Mutations in an antibody Fv against a Pontibacillus PilZ domain-containing protein

A glutamate on one strand of the target, a PilZ domain-containing protein from Pontibacillus, drew hydrogen bonds from every heavy-chain CDR of the starting antibody. All structures and binding effects described here were model predictions, and experiments might show something different.

Target sequence: MYYKRNEPFRYTFGTPISGVIQKAESEKEPHTYEAKILDLSQHGAKIEVVHTEKWDSDTPVLIQFTLLEEEFVANGIVKWHKLLGSTHLYGLDLETSEEWRKSLINTLKQVARNNL

Starting Fv: VH: QVQLQQSDAELVKPGASVKISCKASGYTLNDFSAHWAKQKPEQGLEWIGYINLALRLTKYNEKFKGKATLTADKSSSTAYMQLNSLTSEDSAVYFCKRSGKGHWGQGTTLTVSS VL: DIQMTQSPASLSVSVGETVTITCRASENINKKLAWYQQKQGKSPQLLVYAASILADGVPSRFSGSGSGTQYSLKINSLQSEDFGSYYCQHSDIMTITFGGGTRLEIK

Binder residues are marked HC (heavy chain) or LC (light chain), and unmarked residues belong to the target. Numbering runs sequentially along each chain. The central glutamate, Glu71, ended an acidic run with Glu69 and Glu70, and the site extended across strands carrying Val20, Gln22, Leu62, Gln64 and Val73.

Trial 1 was LC Asn30Tyr in CDR-L1, where the asparagine had no lasting contact with the target. With tyrosine swapped in, predicted binding ended up much like that of the starting design, which remained the running best. The ring rested against Thr15, a contact perhaps too peripheral to matter.

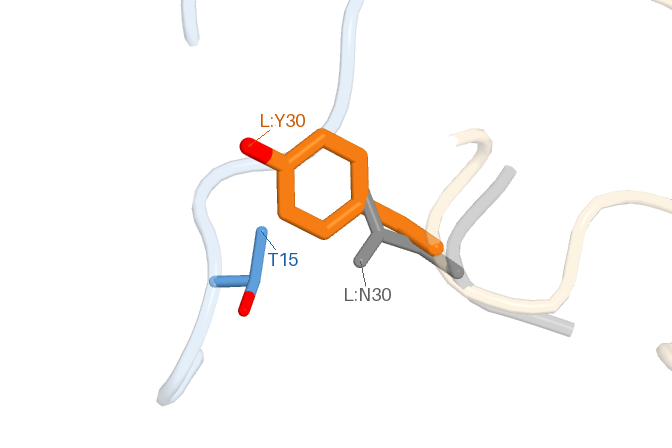
LC Asn30Tyr near Thr15, with the old side chain in gray, the new one in orange and the target's residues in blue. Here and below, any dashes link polar atoms that lie close in one sampled model; only those that persist from model to model count as bonds in the text.

Trial 2, HC Leu57Pro, replaced a CDR-H2 leucine that grazed Thr32. The mutation was predicted to leave binding about unchanged and was not kept. Proline also grazed Thr32. Elsewhere, hydrogen bonds lost by HC Ser33, HC Asn52 and HC Leu55 may have been offset by new ones from HC Tyr50 and HC Lys101.

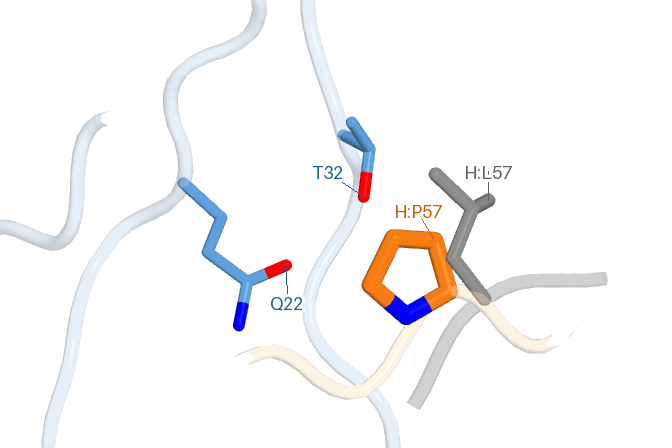
HC Leu57Pro with target Gln22 and Thr32.

Trial 3 made HC Phe32Tyr in CDR-H1, where the phenylalanine only brushed Glu71. Modelled binding was flat against the running best, so phenylalanine stayed. Tyrosine skimmed Glu70 and Glu71, and its hydroxyl apparently found no useful partner.

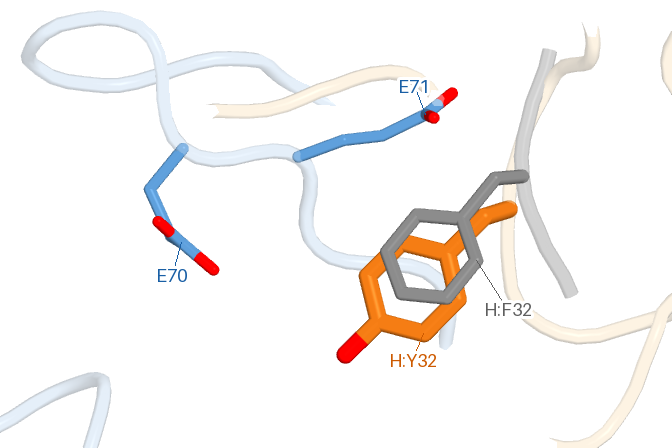
HC Phe32Tyr with target Glu70 and Glu71.

Trial 4, HC Phe32His, replaced the same ring at the fringe of Glu71. It left the Fv a stronger predicted binder and became the running best. Histidine made equally faint contact with Glu71. HC Tyr50 gained a hydrogen bond to Gln64, while HC Asn52 lost its bond to Glu71 and LC Ile93 came away from Gly19. A smaller polar ring may suit these acidic surroundings, but the contacts did not explain the gain.

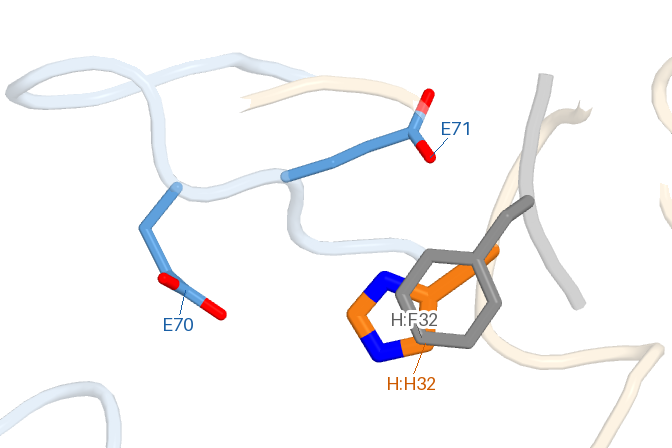
HC Phe32His with target Glu70 and Glu71.

Trial 5 was HC Asn52Asp in CDR-H2, where the asparagine now made only glancing contact with Gln64, Glu71 and Val73. Built from the running best, the variant was computed to be a far weaker binder and was dropped. It could not be placed reliably on the target, so there were no new contacts to read. Repulsion between the added carboxylate and Glu71 was a plausible cause.

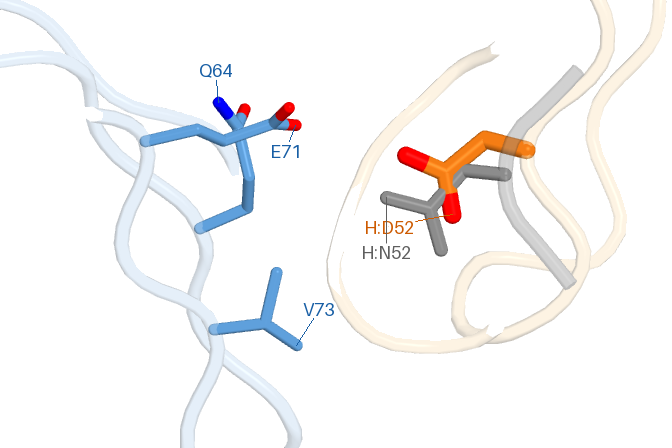
HC Asn52Asp with target Gln64, Glu71 and Val73.

Trial 6, LC Tyr49Asp, changed a framework tyrosine that lay against Glu69 and hydrogen-bonded to Gln110. With aspartate swapped in, the Fv ended up a weaker predicted binder, and tyrosine was retained. Aspartate touched Leu68 and Glu69 but made no bond to Gln110, and neighbouring contacts also fell away, including that of HC Lys101 with Glu69. The cost probably came from both removing the long aromatic side chain and setting a negative charge beside Glu69.

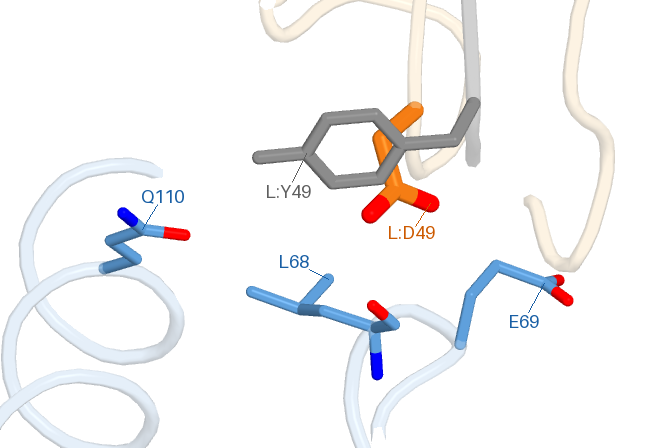
LC Tyr49Asp with target Leu68, Glu69 and Gln110.

Trial 7 made LC Ile93Leu in CDR-L3, where the isoleucine sat against Gln64 and Phe65. In the screen, this was predicted to strengthen binding, and it was carried forward. Leucine lay on Ser18, Gly19 and Glu34 instead, while LC Met94 took up Gln64 and HC Leu55 reached Val20. Moving the branch point away from the backbone may have let the loop pack more broadly, outweighing hydrogen bonds lost from HC Tyr50 and HC Arg56.

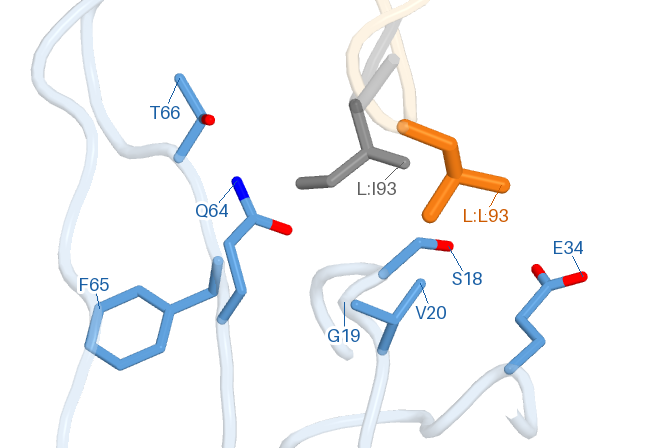
LC Ile93Leu with target residues including Ser18, Gly19, Glu34, Gln64 and Phe65.

Trial 8 was HC Leu55Asp. This CDR-H2 leucine nestled among Val20, Gln22, Leu62 and Gln64, with its backbone hydrogen-bonded to Gln22. Modelled binding was sharply down against the running best, which stood. Aspartate scarcely reached Gln22 and Thr32, and the Fv shifted on the target, making new contacts through CDR-H1 but losing hydrogen bonds from HC Ser33 and HC Arg56. A charged group is costly to strip of water, which likely made it a poor fit for this partly hydrophobic patch.

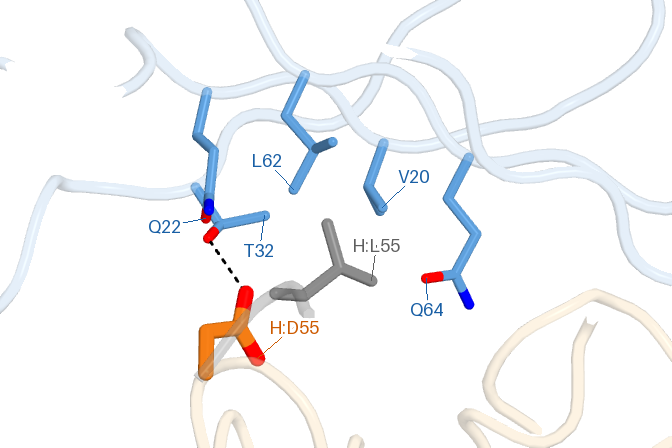
HC Leu55Asp with target Val20, Gln22, Thr32, Leu62 and Gln64.

Trial 9 applied HC Asn52Asp to the current running best, in which the asparagine once more hydrogen-bonded to Glu71. The mutation left the Fv a far weaker predicted binder and was discarded. This time the structure could be read, and it showed aspartate close to Glu71 with the bond gone. That supported the inference that like charges were clashing.

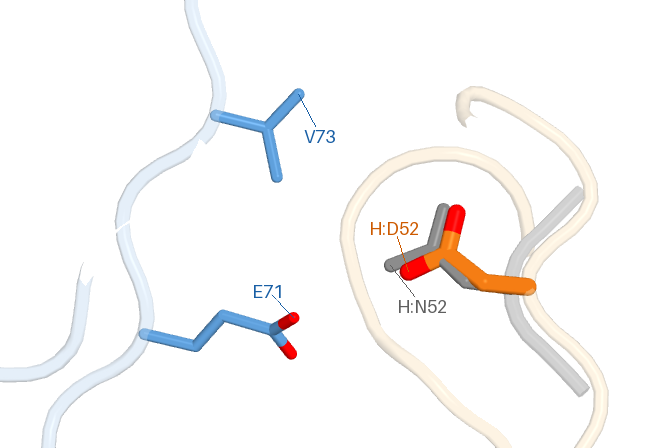
HC Asn52Asp with target Glu71 and Val73.

Trial 10, HC Ser99Tyr, enlarged a CDR-H3 serine that touched Glu71 and hydrogen-bonded to it. The variant was computed to be neither stronger nor weaker than the running best and was set aside. Tyrosine spread over Thr66, Glu69, Glu70 and Glu71 and hydrogen-bonded to Glu69. The added surface may only have repaid what was lost, including the serine's bond to Glu71 and a backbone bond between HC Gly100 and Glu69.

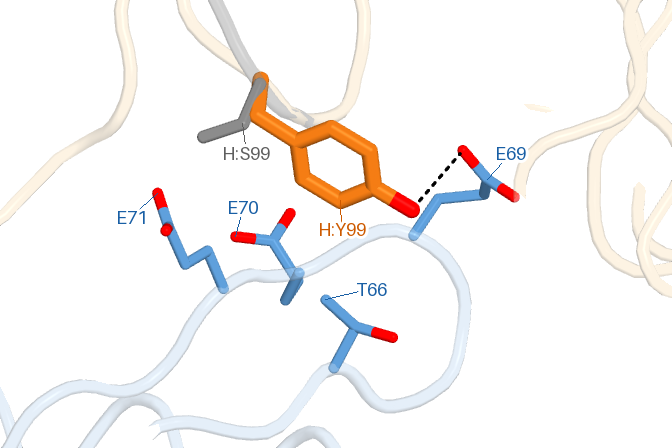
HC Ser99Tyr with target Thr66, Glu69, Glu70 and Glu71.

Trial 11 was HC Leu55Phe, at the leucine seated among Val20, Gln22, Leu62 and Gln64. With phenylalanine swapped in, predicted binding ended up weaker, so leucine stayed. The ring kept those contacts and added Ile21, Thr32 and Ile63. Some hydrogen bonds formed elsewhere, but others broke, including those from HC Ser99 to Glu71 and from HC Arg56 to the Lys28 backbone. Together with the aspartate result, this suggested a patch suited to a nonpolar side chain of moderate size.

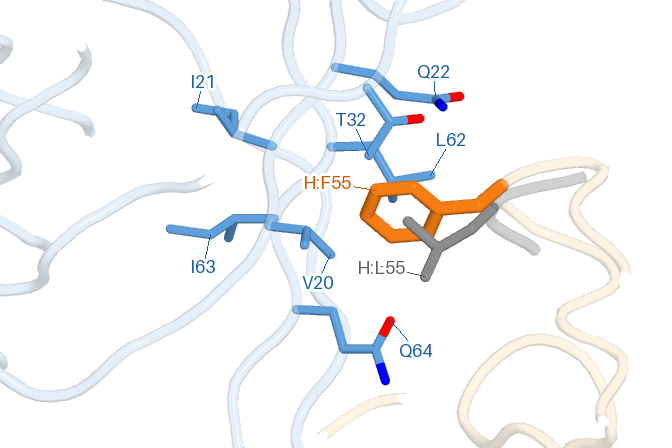
HC Leu55Phe with target Val20, Ile21, Gln22, Thr32, Leu62, Ile63 and Gln64.

Trial 12, HC Asn52Leu, put a nonpolar side chain in place of the asparagine bonded to Glu71. It was predicted to strengthen binding and became the running best. Leucine gave up that bond and settled against Gln64 and Val73, while HC Leu55 drew back from Val20 and Gln64. Packing here was probably worth more than a hydrogen bond that competes with water, and leucine, unlike aspartate, brought no charge toward Glu71.

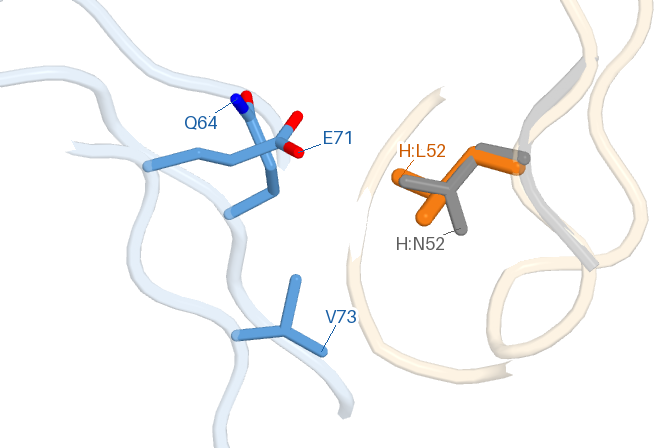
HC Asn52Leu with target Gln64, Glu71 and Val73.

Trial 13 made LC Lys32Gln at a CDR-L1 lysine with no persistent target contact. Computed binding was flat against the running best, and lysine was kept. Glutamine did not engage the target either, which probably explained the indifference, although HC Arg56 gained bonds to the backbone of Ser26 and Lys28.

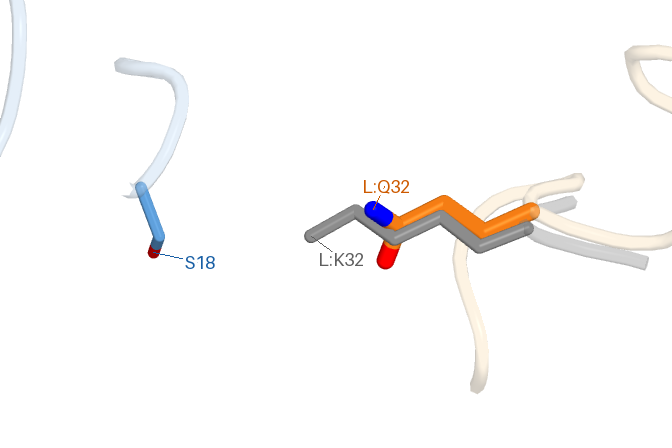
LC Lys32Gln with target Ser18.

Trial 14 was HC Ser33Thr in CDR-H1, where serine held Glu71 through both backbone and side chain. It left the Fv an about equally good predicted binder and was not adopted. Threonine made the same bonds, suggesting that the hydroxyl still served and the extra methyl added little.

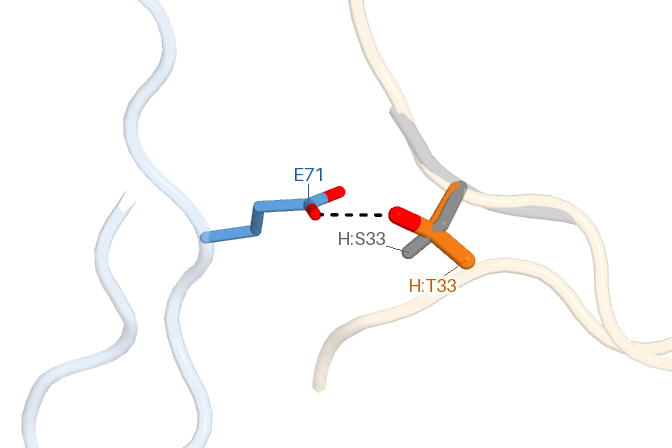
HC Ser33Thr with target Glu71.

Trial 15, HC Lys101Ser, shortened a CDR-H3 lysine that lay along Glu70 and formed a salt bridge with it. The variant was modelled as neither stronger nor weaker, and the running best was unchanged. Serine hardly reached Glu69 or Glu70. The salt bridge therefore seemed to contribute little, as is common when water can solvate both partners.

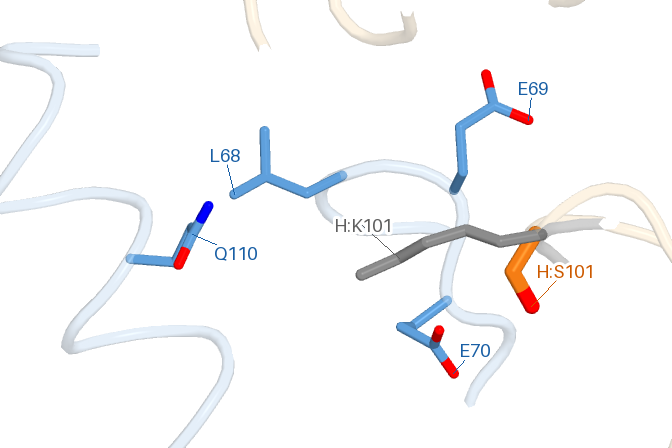
HC Lys101Ser with target Leu68, Glu69, Glu70 and Gln110.

Trial 16 made HC Ala54Lys in CDR-H2, where alanine lightly touched Leu62 and Val73. With lysine swapped in, the Fv was expected to bind much like the running best, so alanine remained. Lysine pressed more fully against both residues, but the cost of restraining a long, charged side chain may have cancelled any benefit.

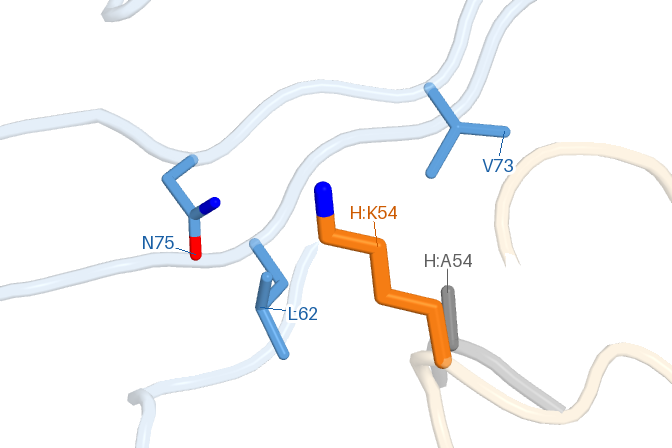
HC Ala54Lys with target Leu62, Val73 and Asn75.

Trial 17, LC Thr95Val, changed a CDR-L3 threonine that had no stable contact with the target. It was predicted to leave binding essentially unchanged and was not kept. Valine has a similar shape and likewise stayed off the target, so it presumably had little to influence.

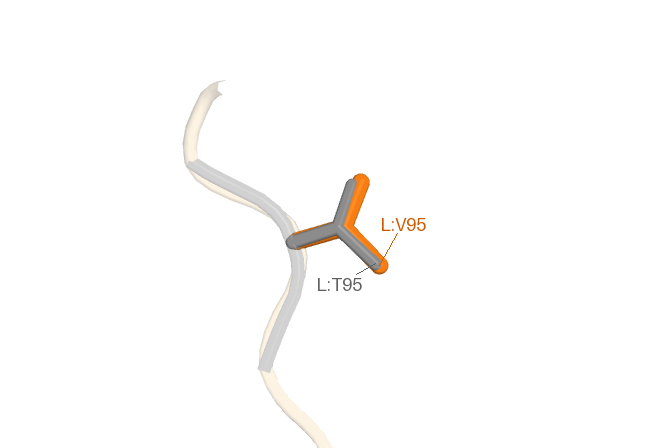
LC Thr95Val, with no target residue near enough to be drawn.

The best design overall came from trial 12 and carried HC Phe32His, HC Asn52Leu and LC Ile93Leu. It was predicted to bind far better than the starting Fv, and its interface was modelled with confidence.

Final Fv: VH: QVQLQQSDAELVKPGASVKISCKASGYTLNDHSAHWAKQKPEQGLEWIGYILLALRLTKYNEKFKGKATLTADKSSSTAYMQLNSLTSEDSAVYFCKRSGKGHWGQGTTLTVSS VL: DIQMTQSPASLSVSVGETVTITCRASENINKKLAWYQQKQGKSPQLLVYAASILADGVPSRFSGSGSGTQYSLKINSLQSEDFGSYYCQHSDLMTITFGGGTRLEIK

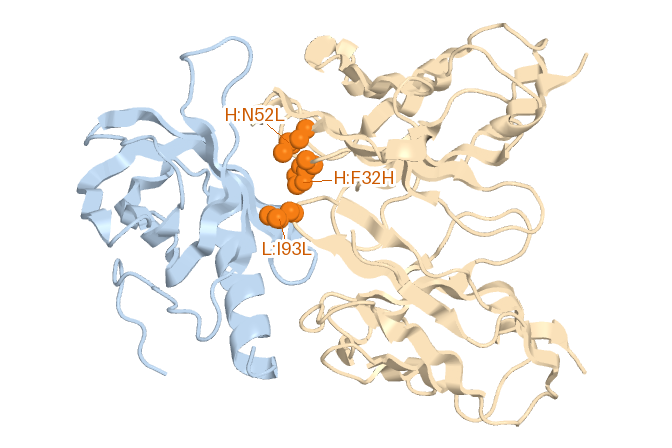
The final complex, with the target in pale blue, the binder in pale orange and the side chains that differ from the start as orange spheres.

The predictions favored meeting Glu71 with neutral hydrogen-bond donors, supplied by HC Ser33 (threonine did as well) and HC Ser99. Around this polar centre they favored leucines: HC Leu52 on Gln64 and Val73, HC Leu55 on Gln22 and Leu62, and LC Leu93 on Ser18, Gly19 and Glu34. On the flank, LC Tyr49 covered Leu68 and Glu69 and bonded to Gln110, with LC Ile53 alongside on Leu68 and Asn114. Histidine was preferred over phenylalanine or tyrosine at HC position 32, for reasons that stayed unclear.

The predictions disfavored aspartate near the acidic run, at HC position 52 or LC position 49, and either aspartate or a bulky phenylalanine at HC position 55. Extra contact at the rim and the salt bridge to Glu70 made little computed difference. In the models, this target mainly wanted uncharged side chains shaped to its strands, with no negative charge brought close to its glutamates.